Minibinder variants against a Bifidobacterium RNA-binding protein

The target was an RNA-binding protein from Bifidobacterium, possibly a single domain of it. Its site comprised a short helix and the following loop, neighbouring strands, and an acidic loop.

Target sequence: MTNRQIPTVKVRDVRNLSKDEFAFPGPERDRLVEAILDGRKTATTSLMAEFIHDHEPPPSSGRRTVLLNSDDQPVALLRYVSVSVTRLGLVTLQHVLNEGEGYKTLTEWRKIHESFWTSENMLQALDDPDFTVDDQTLVVLETFYVEAMVVN

Starting binder sequence: SNSNLGRDQSDPRNRREFRRQWDRMAQELDRDELELIAARLQRQIRRVRRRLQDVRARGDGSAATEAERRALQNRLRAKKIMLAAVFERIAQL

Here is the predicted structure of the unmutated complex.
Amino acid sequence: MTNRQIPTVKVRDVRNLSKDEFAFPGPERDRLVEAILDGRKTATTSLMAEFIHDHEPPPSSGRRTVLLNSDDQPVALLRYVSVSVTRLGLVTLQHVLNEGEGYKTLTEWRKIHESFWTSENMLQALDDPDFTVDDQTLVVLETFYVEAMVVN
Amino acid sequence: SNSNLGRDQSDPRNRREFRRQWDRMAQELDRDELELIAARLQRQIRRVRRRLQDVRARGDGSAATEAERRALQNRLRAKKIMLAAVFERIAQL
Repeated sequence: MTNRQIPTVKVRDVRNLSKDEFAFPGPERDRLVEAILDGRKTATTSLMAEFIHDHEPPPSSGRRTVLLNSDDQPVALLRYVSVSVTRLGLVTLQHVLNEGEGYKTLTEWRKIHESFWTSENMLQALDDPDFTVDDQTLVVLETFYVEAMVVN
Repeated sequence: SNSNLGRDQSDPRNRREFRRQWDRMAQELDRDELELIAARLQRQIRRVRRRLQDVRARGDGSAATEAERRALQNRLRAKKIMLAAVFERIAQL
């Protein structure tokens, strides 16, 4: 199988960019990082509540971030292509497929993501013990690609 | 993503830039979306006010309690700015 050739950049050239952390460190982050680096994951879904909690609006398209692995080390430079806000009930199957996590149906994807978004860790991160999720919950949909691998 | 929870909203330049960011975001949303955000912000403001009230009642003079009070005041200010941007956009629709 032929892989696309991806350029490299030095850590020193990207250390000041915003950091991208998917999930919490550990096996879940490792799987997501692997999927991103393999080009299987090109989309992500975040709660609008996270942006409200952090006092940040969803970012504009075109931004670059540095992807961190579970050891907090830079591994890739990501380029964000699109950013949109929508209701969870309107998320499409194509977006789910682009998330690259292997879920093939909206029902399967919803079950796992709703479990994550209502987990104790998430409620603590949102500082909102009463937070709940339904079809009206606002989510931020983002698409991206690996623009470069990070080397020392 | 980067956190702005620590950004000092007592500085007028930070407040103006923060407000502009939220004004731009609000332009991209419909009335129903803005109302959902406003409701969440109103709940968060009530919670921050209650926590601030509890910190003030403790009143022990420690550096830790003073730091907590300043952090809560800053969070309250940020959320009020966000809510103002959302309400102003709702009023335009």

The binder had 93 residues and three helices. Each mutant was made from, and compared with, the working design, meaning the best one up to that point. All structures and outcomes came from computation, and none from experiment.

Mutant 1. Q44V, in helix 2, raised predicted affinity and became the working design. The glutamine had only grazed target I52, and the valine made no lasting contact. Binder K79, however, gained hydrogen bonds to the backbone of target I52 and H53, so the benefit may have been indirect.

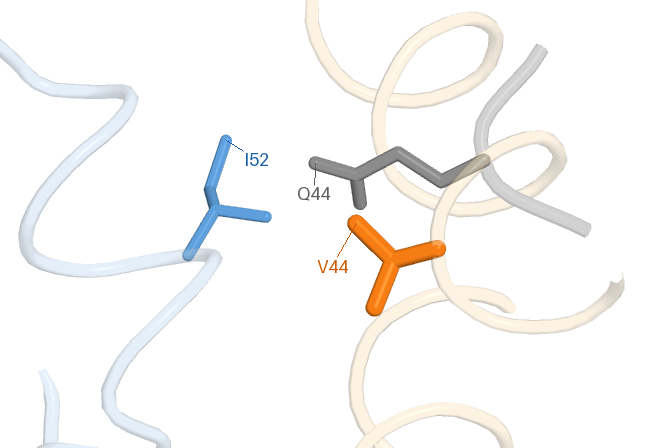
Q44V beside target I52, with the old side chain gray, the new one orange and the target's residues blue. Each close-up shows one of several predicted models, with close polar atoms joined by dashes; a bond that most other predictions lack is treated as absent in the text.

Mutant 2. W22M+L36V+R47Y was predicted to be a far worse binder and was dropped. Beforehand, W22 in helix 1 had rested on target P58, while in helix 2 L36 had brushed target Q136 and R47 had hydrogen-bonded to the backbone of target D127. The mutant could not be placed reliably, which left no new contacts to interpret.

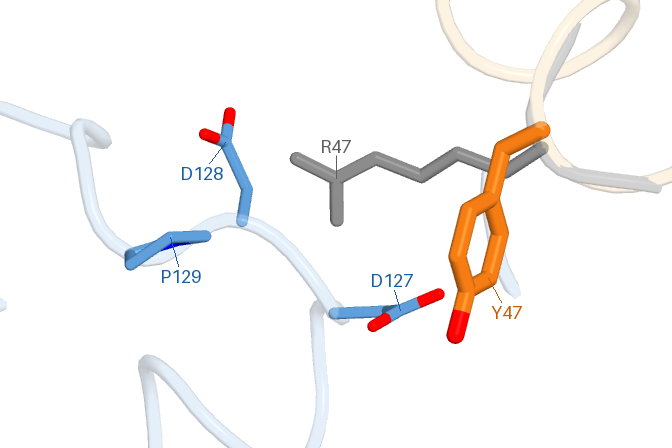
R47Y, overlaid on the earlier design's pose, with target D127, D128 and P129.

Mutant 3. With L5F+M25Q+R47Q in place, the binder was modelled as binding more loosely, and the set was rejected. Loop position 5 stayed peripheral. Q25 lost the methionine's packing on target P58, and Q47 lost the arginine's hydrogen bond to target D127. Binder A78 and K79 also lost contacts with target H55. Any of these losses could have contributed.

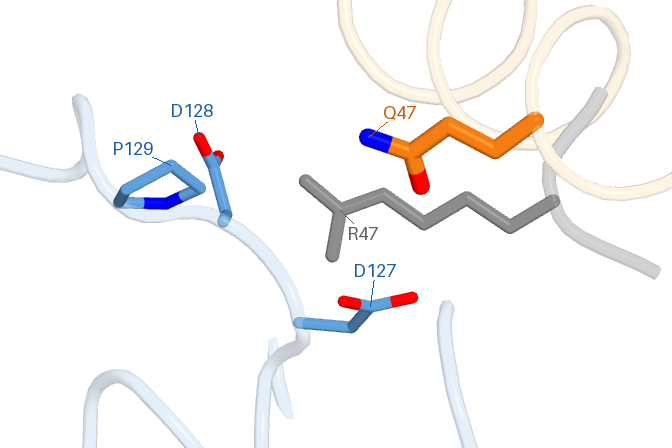
R47Q with target D127, D128 and P129.

Mutant 4. Swapped into the working design, D30E left predicted binding about the same and was not kept. The aspartate, in the loop before helix 2, had formed a salt bridge with target R87, whereas the longer glutamate found no steady partner. That bridge therefore seemed dispensable.

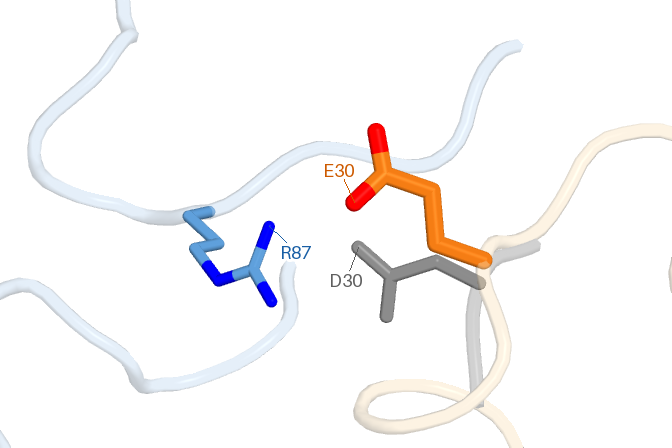
D30E with target R87.

Mutant 5. M82L, in helix 3, lowered predicted affinity, so methionine stayed. It had lightly touched target F51 and I52. The leucine packed against I52, but binder R40 lost its own contact with that target residue. A branched side chain may have fitted this shared surface less well than a flexible one.

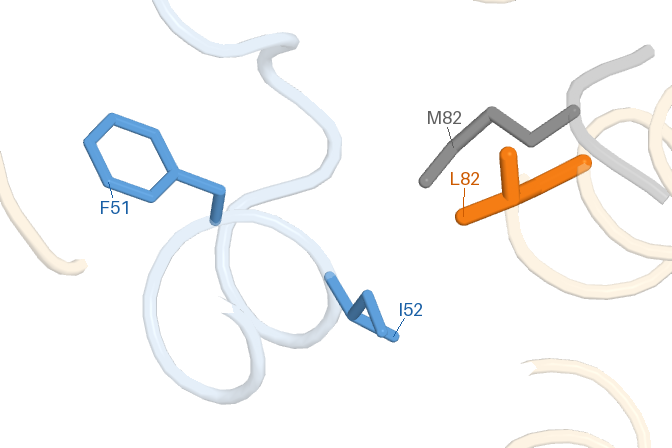
M82L with target F51 and I52.

Mutant 6. E33V, in helix 2, gave a far better predicted binder and was carried forward. The glutamate had paired with target R87 while lying against target L138. The valine packed on target V85 and L138, and binder W22 and M25 gained contacts with target M48 and P57, respectively. A nonpolar side chain probably suited these hydrophobic strand residues enough to outweigh the loss of salt bridges from both E33 and D30 of the binder.

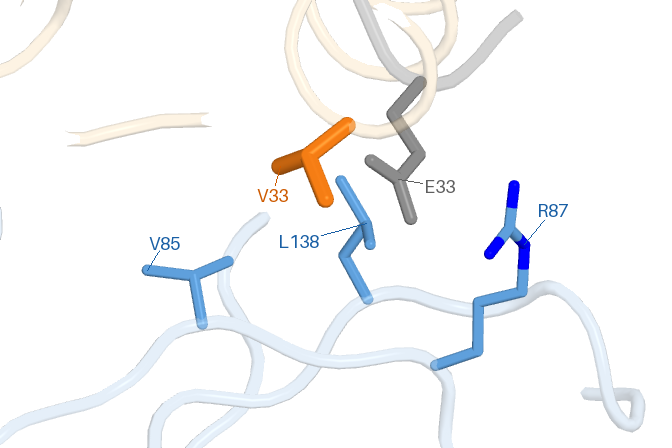
E33V with target V85, R87 and L138.

Mutant 7. Once R47M was introduced, the binder was expected to bind much as before, and arginine was retained. Salt bridges to target D128 and D130 and packing on target P129 gave way to packing on D128. Charge pairing from this helix 2 position apparently added little, as is common for solvent-exposed salt bridges.

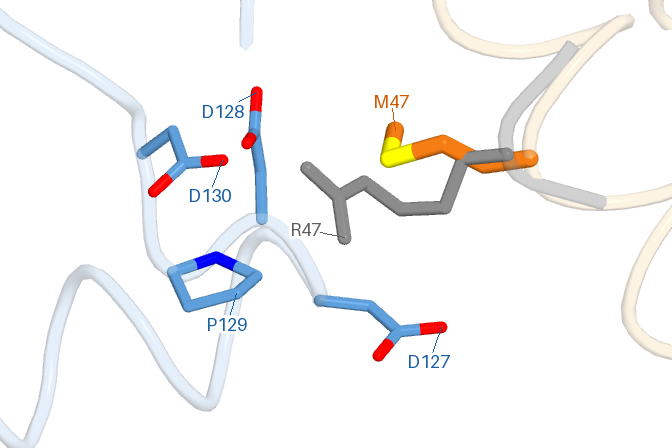
R47M with target D127, D128, P129 and D130.

Mutant 8. Added to the working design, S3Y+L5H+I37M did not appreciably alter computed binding and was set aside. In the binder's N-terminal loop, S3 had skimmed target D54 and E56 and L5 had packed on D54, but neither replacement held a contact. In helix 2, position 37 traded target L138 for target M48, plausibly an even exchange of hydrophobic partners, though opposing effects could also have cancelled.

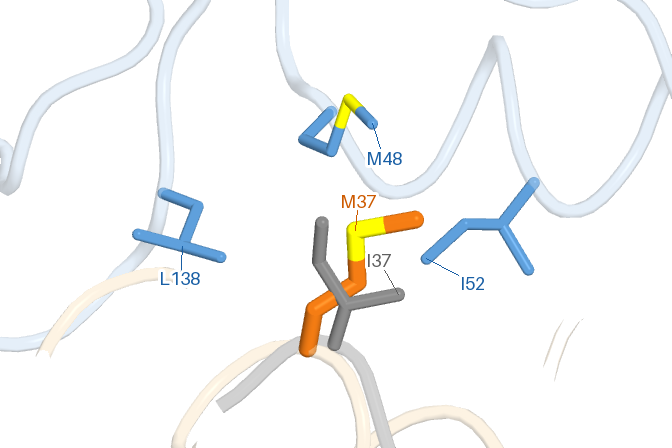
I37M with target M48, I52 and L138.

Mutant 9. S3N+W22S+D32E sharply lowered predicted affinity and was discarded. S3 had been marginal, W22 had spanned target M48, E56 and P57, and D32 in helix 2 had paired with target R87. No dependable complex emerged. Loss of the large indole ring was a likely cause, although this mutant did not isolate it.

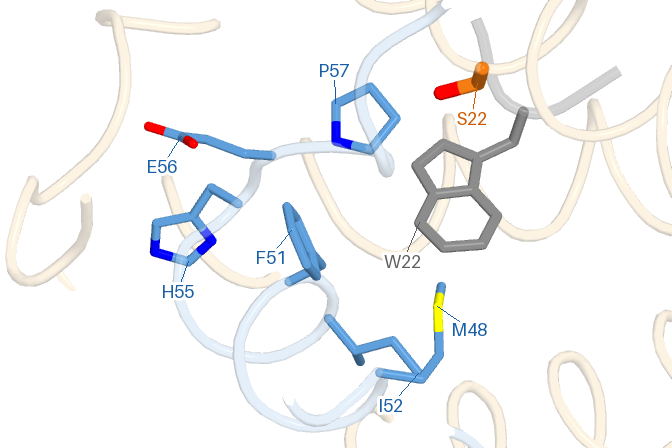
W22S with target M48, I52, E56 and P57 among the residues drawn.

Mutant 10. W22K came out as a far worse predicted binder and was not kept. It too lacked a credible bound arrangement, this time through a single replacement. A flexible, charged lysine presumably could not reproduce the broad surface that tryptophan had laid over target M48, E56 and P57.

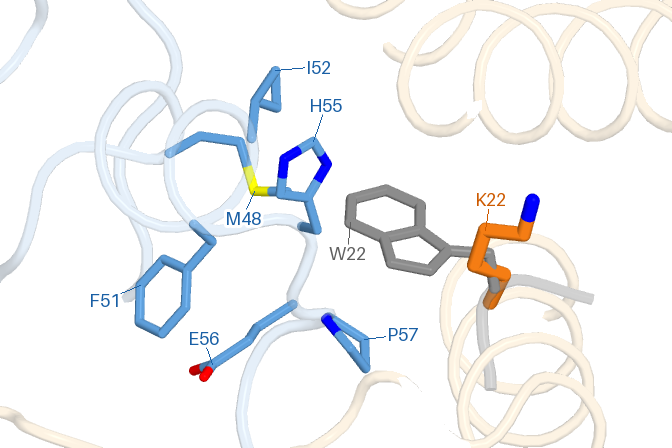
W22K with target M48, F51, I52, H55, E56 and P57.

Mutant 11. With W22I, the modelled binder held the target far more loosely, so tryptophan remained. Isoleucine kept the contact with target P57 but not those with target M48 and E56. Hydrophobicity alone thus seemed insufficient here, and the ring's size and flat shape probably mattered.

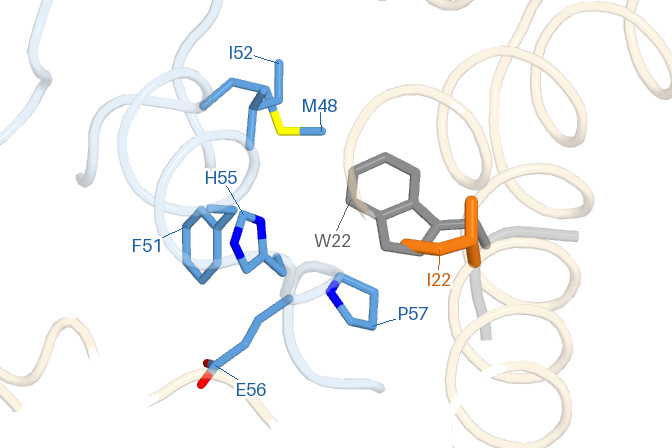
W22I with target M48, F51, I52, H55, E56 and P57.

Mutant 12. Placed in helix 2 of the working design, L36N severely impaired predicted binding and was rejected. Leucine had packed against target R87 and L138. Asparagine kept the latter contact and hydrogen-bonded to the backbone of target Q136, but binder V33 came off target V85. The new bond apparently did not repay putting a polar amide into a nonpolar cluster.

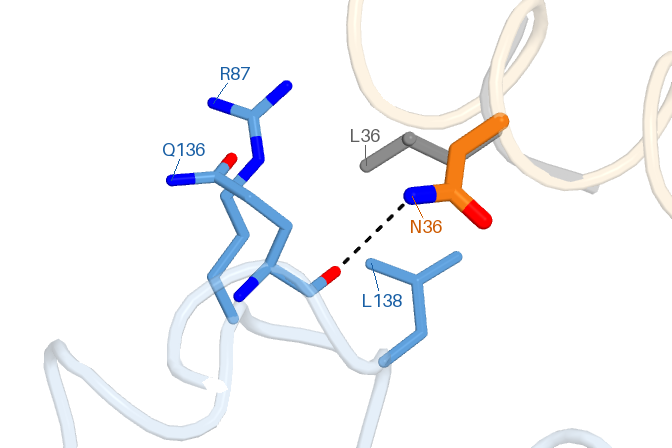
L36N with target R87, Q136 and L138.

Mutant 13. M25I+R40H+R43E greatly reduced computed affinity and was dropped. M25 had lain on target P57. In helix 2, R40 had packed on target I52 and F131, and both arginines had formed salt bridges with target D128. The mutant gave no trustworthy pose. Removing two positive charges and adding a negative one beside the acidic loop may have caused repulsion, but the replacements were not tested separately.

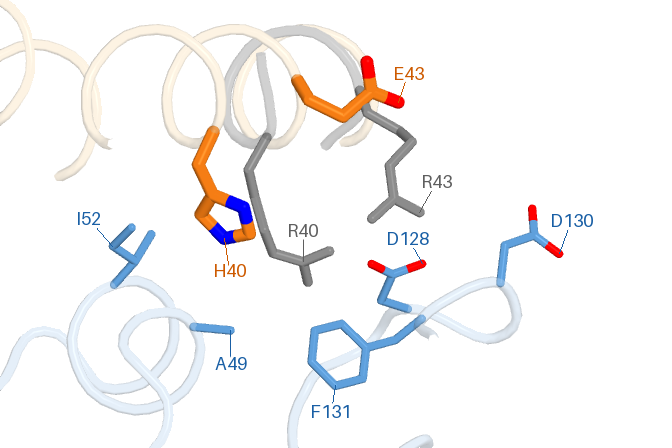
R40H+R43E with target A49, I52, D128, D130 and F131.

Mutant 14. K79I, in helix 3, was predicted to be a roughly neutral change and was not adopted. Lysine had hydrogen-bonded to target H55 and the backbone of target I52, both of which isoleucine merely brushed. Binder R75 exchanged its salt bridge with target D127 for a hydrogen bond to the backbone of target H53, perhaps compensating.

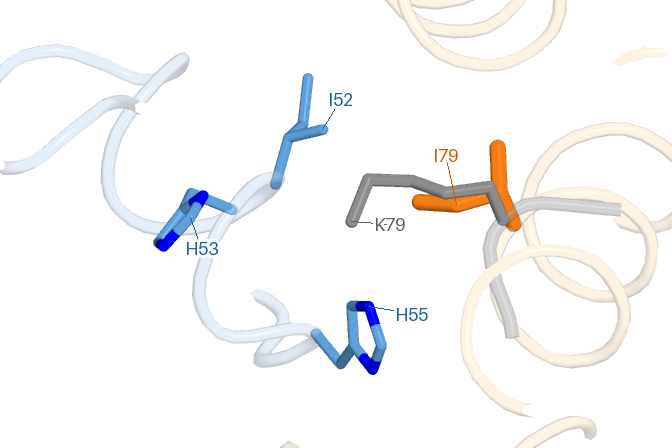
K79I with target I52, H53 and H55.

Mutant 15. With F18L+R40Y+R75S, the binder was predicted to bind more tightly, and it became the working design. L18 in helix 1 still packed on target H55, while S75 in helix 3 gave up the salt bridge to target D127. Y40 kept the packing on target I52 and F131, added target A49, and met target D128 with a hydrogen bond instead of a salt bridge. Binder W22 also gained a hydrogen bond to the backbone of target H55. Tyrosine's ring and hydroxyl plausibly suited its mixed surroundings, but the gain belonged to the set.

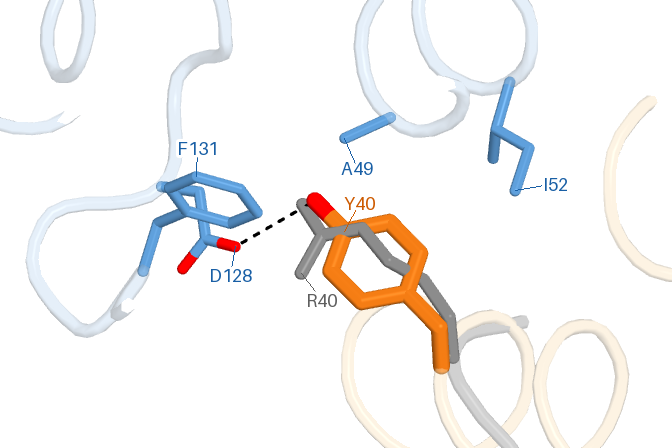
R40Y with target A49, I52, D128 and F131.

Mutant 16. Swapped into helix 1, Q21Y strongly impaired modelled binding, so glutamine stayed. Both side chains packed on target P57. Elsewhere, binder N4 lost its hold on target H55, and binder L5 its backbone hydrogen bond with target D54. The bulkier ring may have dislodged the binder's N-terminal loop.

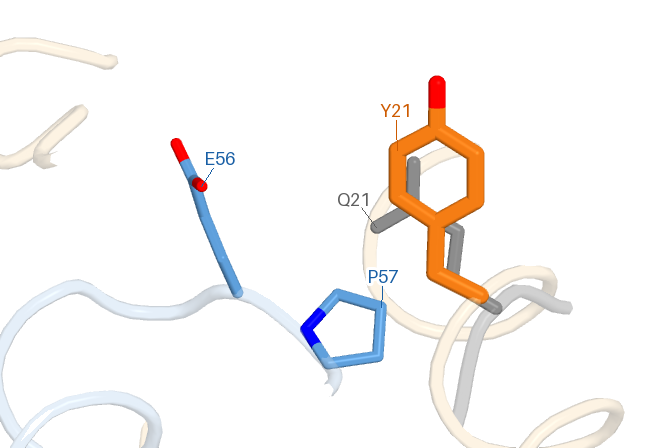
Q21Y with target E56 and P57.

Mutant 17. I37V+V44N+M82S cut predicted affinity steeply and was discarded. V37 still packed on target L138, and position 44 still only grazed target D128. S82, however, lost the methionine's packing on target I52 and H55, and binder N4, L18 and W22 each lost a contact with target H55 or E56. Serine's small size offered a likely explanation, without clearing the other two replacements.

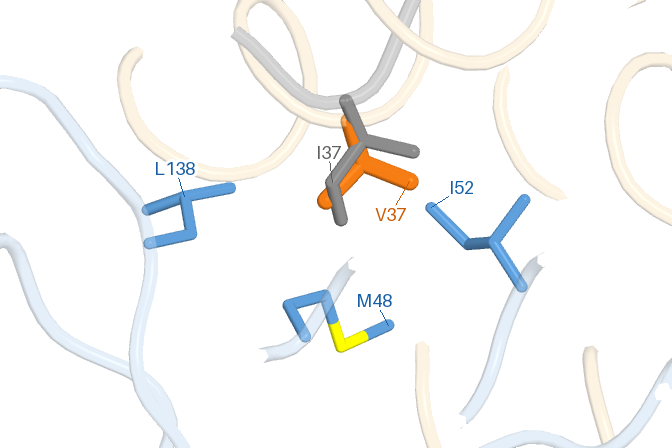
I37V with target M48, I52 and L138.

Mutant 18. R51Y, in helix 2, was computed to be about neutral and was not kept. A salt bridge to target D127 became glancing contact with target D127 and P129. Binder R47 meanwhile gained a salt bridge with target D128, which may have offset the loss.

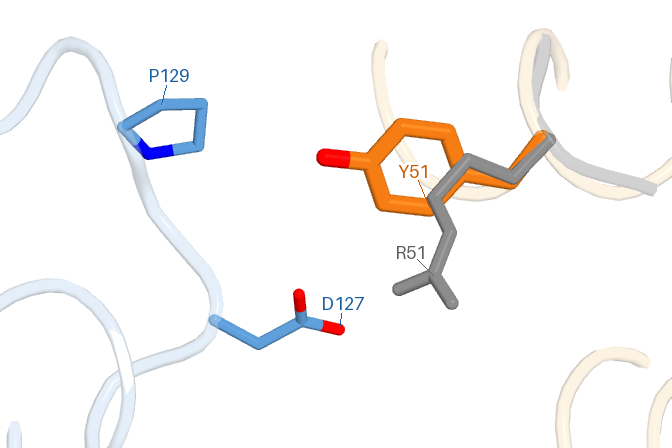
R51Y with target D127 and P129.

The best design overall was mutant 15, which carried F18L+E33V+R40Y+Q44V+R75S relative to the start. It was predicted to bind far better than the starting binder, and its interface was modelled with confidence.

Final binder sequence: SNSNLGRDQSDPRNRRELRRQWDRMAQELDRDVLELIAAYLQRVIRRVRRRLQDVRARGDGSAATEAERRALQNSLRAKKIMLAAVFERIAQL

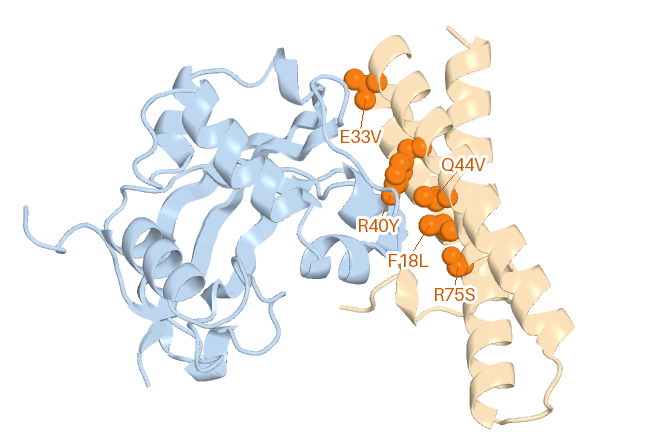
The final complex, with the target pale blue, the binder pale orange and side chains that differ from the start as orange spheres.

Taken together, the predictions favored a largely hydrophobic interface with polar edges. Binder position 22 called for tryptophan, spread across target M48 and the loop from H55 to P57. Positions 33 and 36 called for aliphatic side chains, valine and leucine, on the strand patch around target V85 and L138. Methionine was preferred to leucine at binder position 82, beside target I52, and glutamine to tyrosine at 21, beside target P57. The best design also placed M25 on target P57 and P58, Y40 among target A49, I52 and F131, and R43 against target D128, though none of these positions was varied alone. Valine was favored over glutamine at 44 despite making little contact.

The salt bridges from binder positions 30, 47 and 51, and the hydrogen bonds from 79, could each be given up at little predicted cost. The predictions argued against shrinking position 22, making 36 polar or adding an aromatic ring at 21 and, less certainly, against a small polar residue at 82 or negative charge facing the target's acidic loop.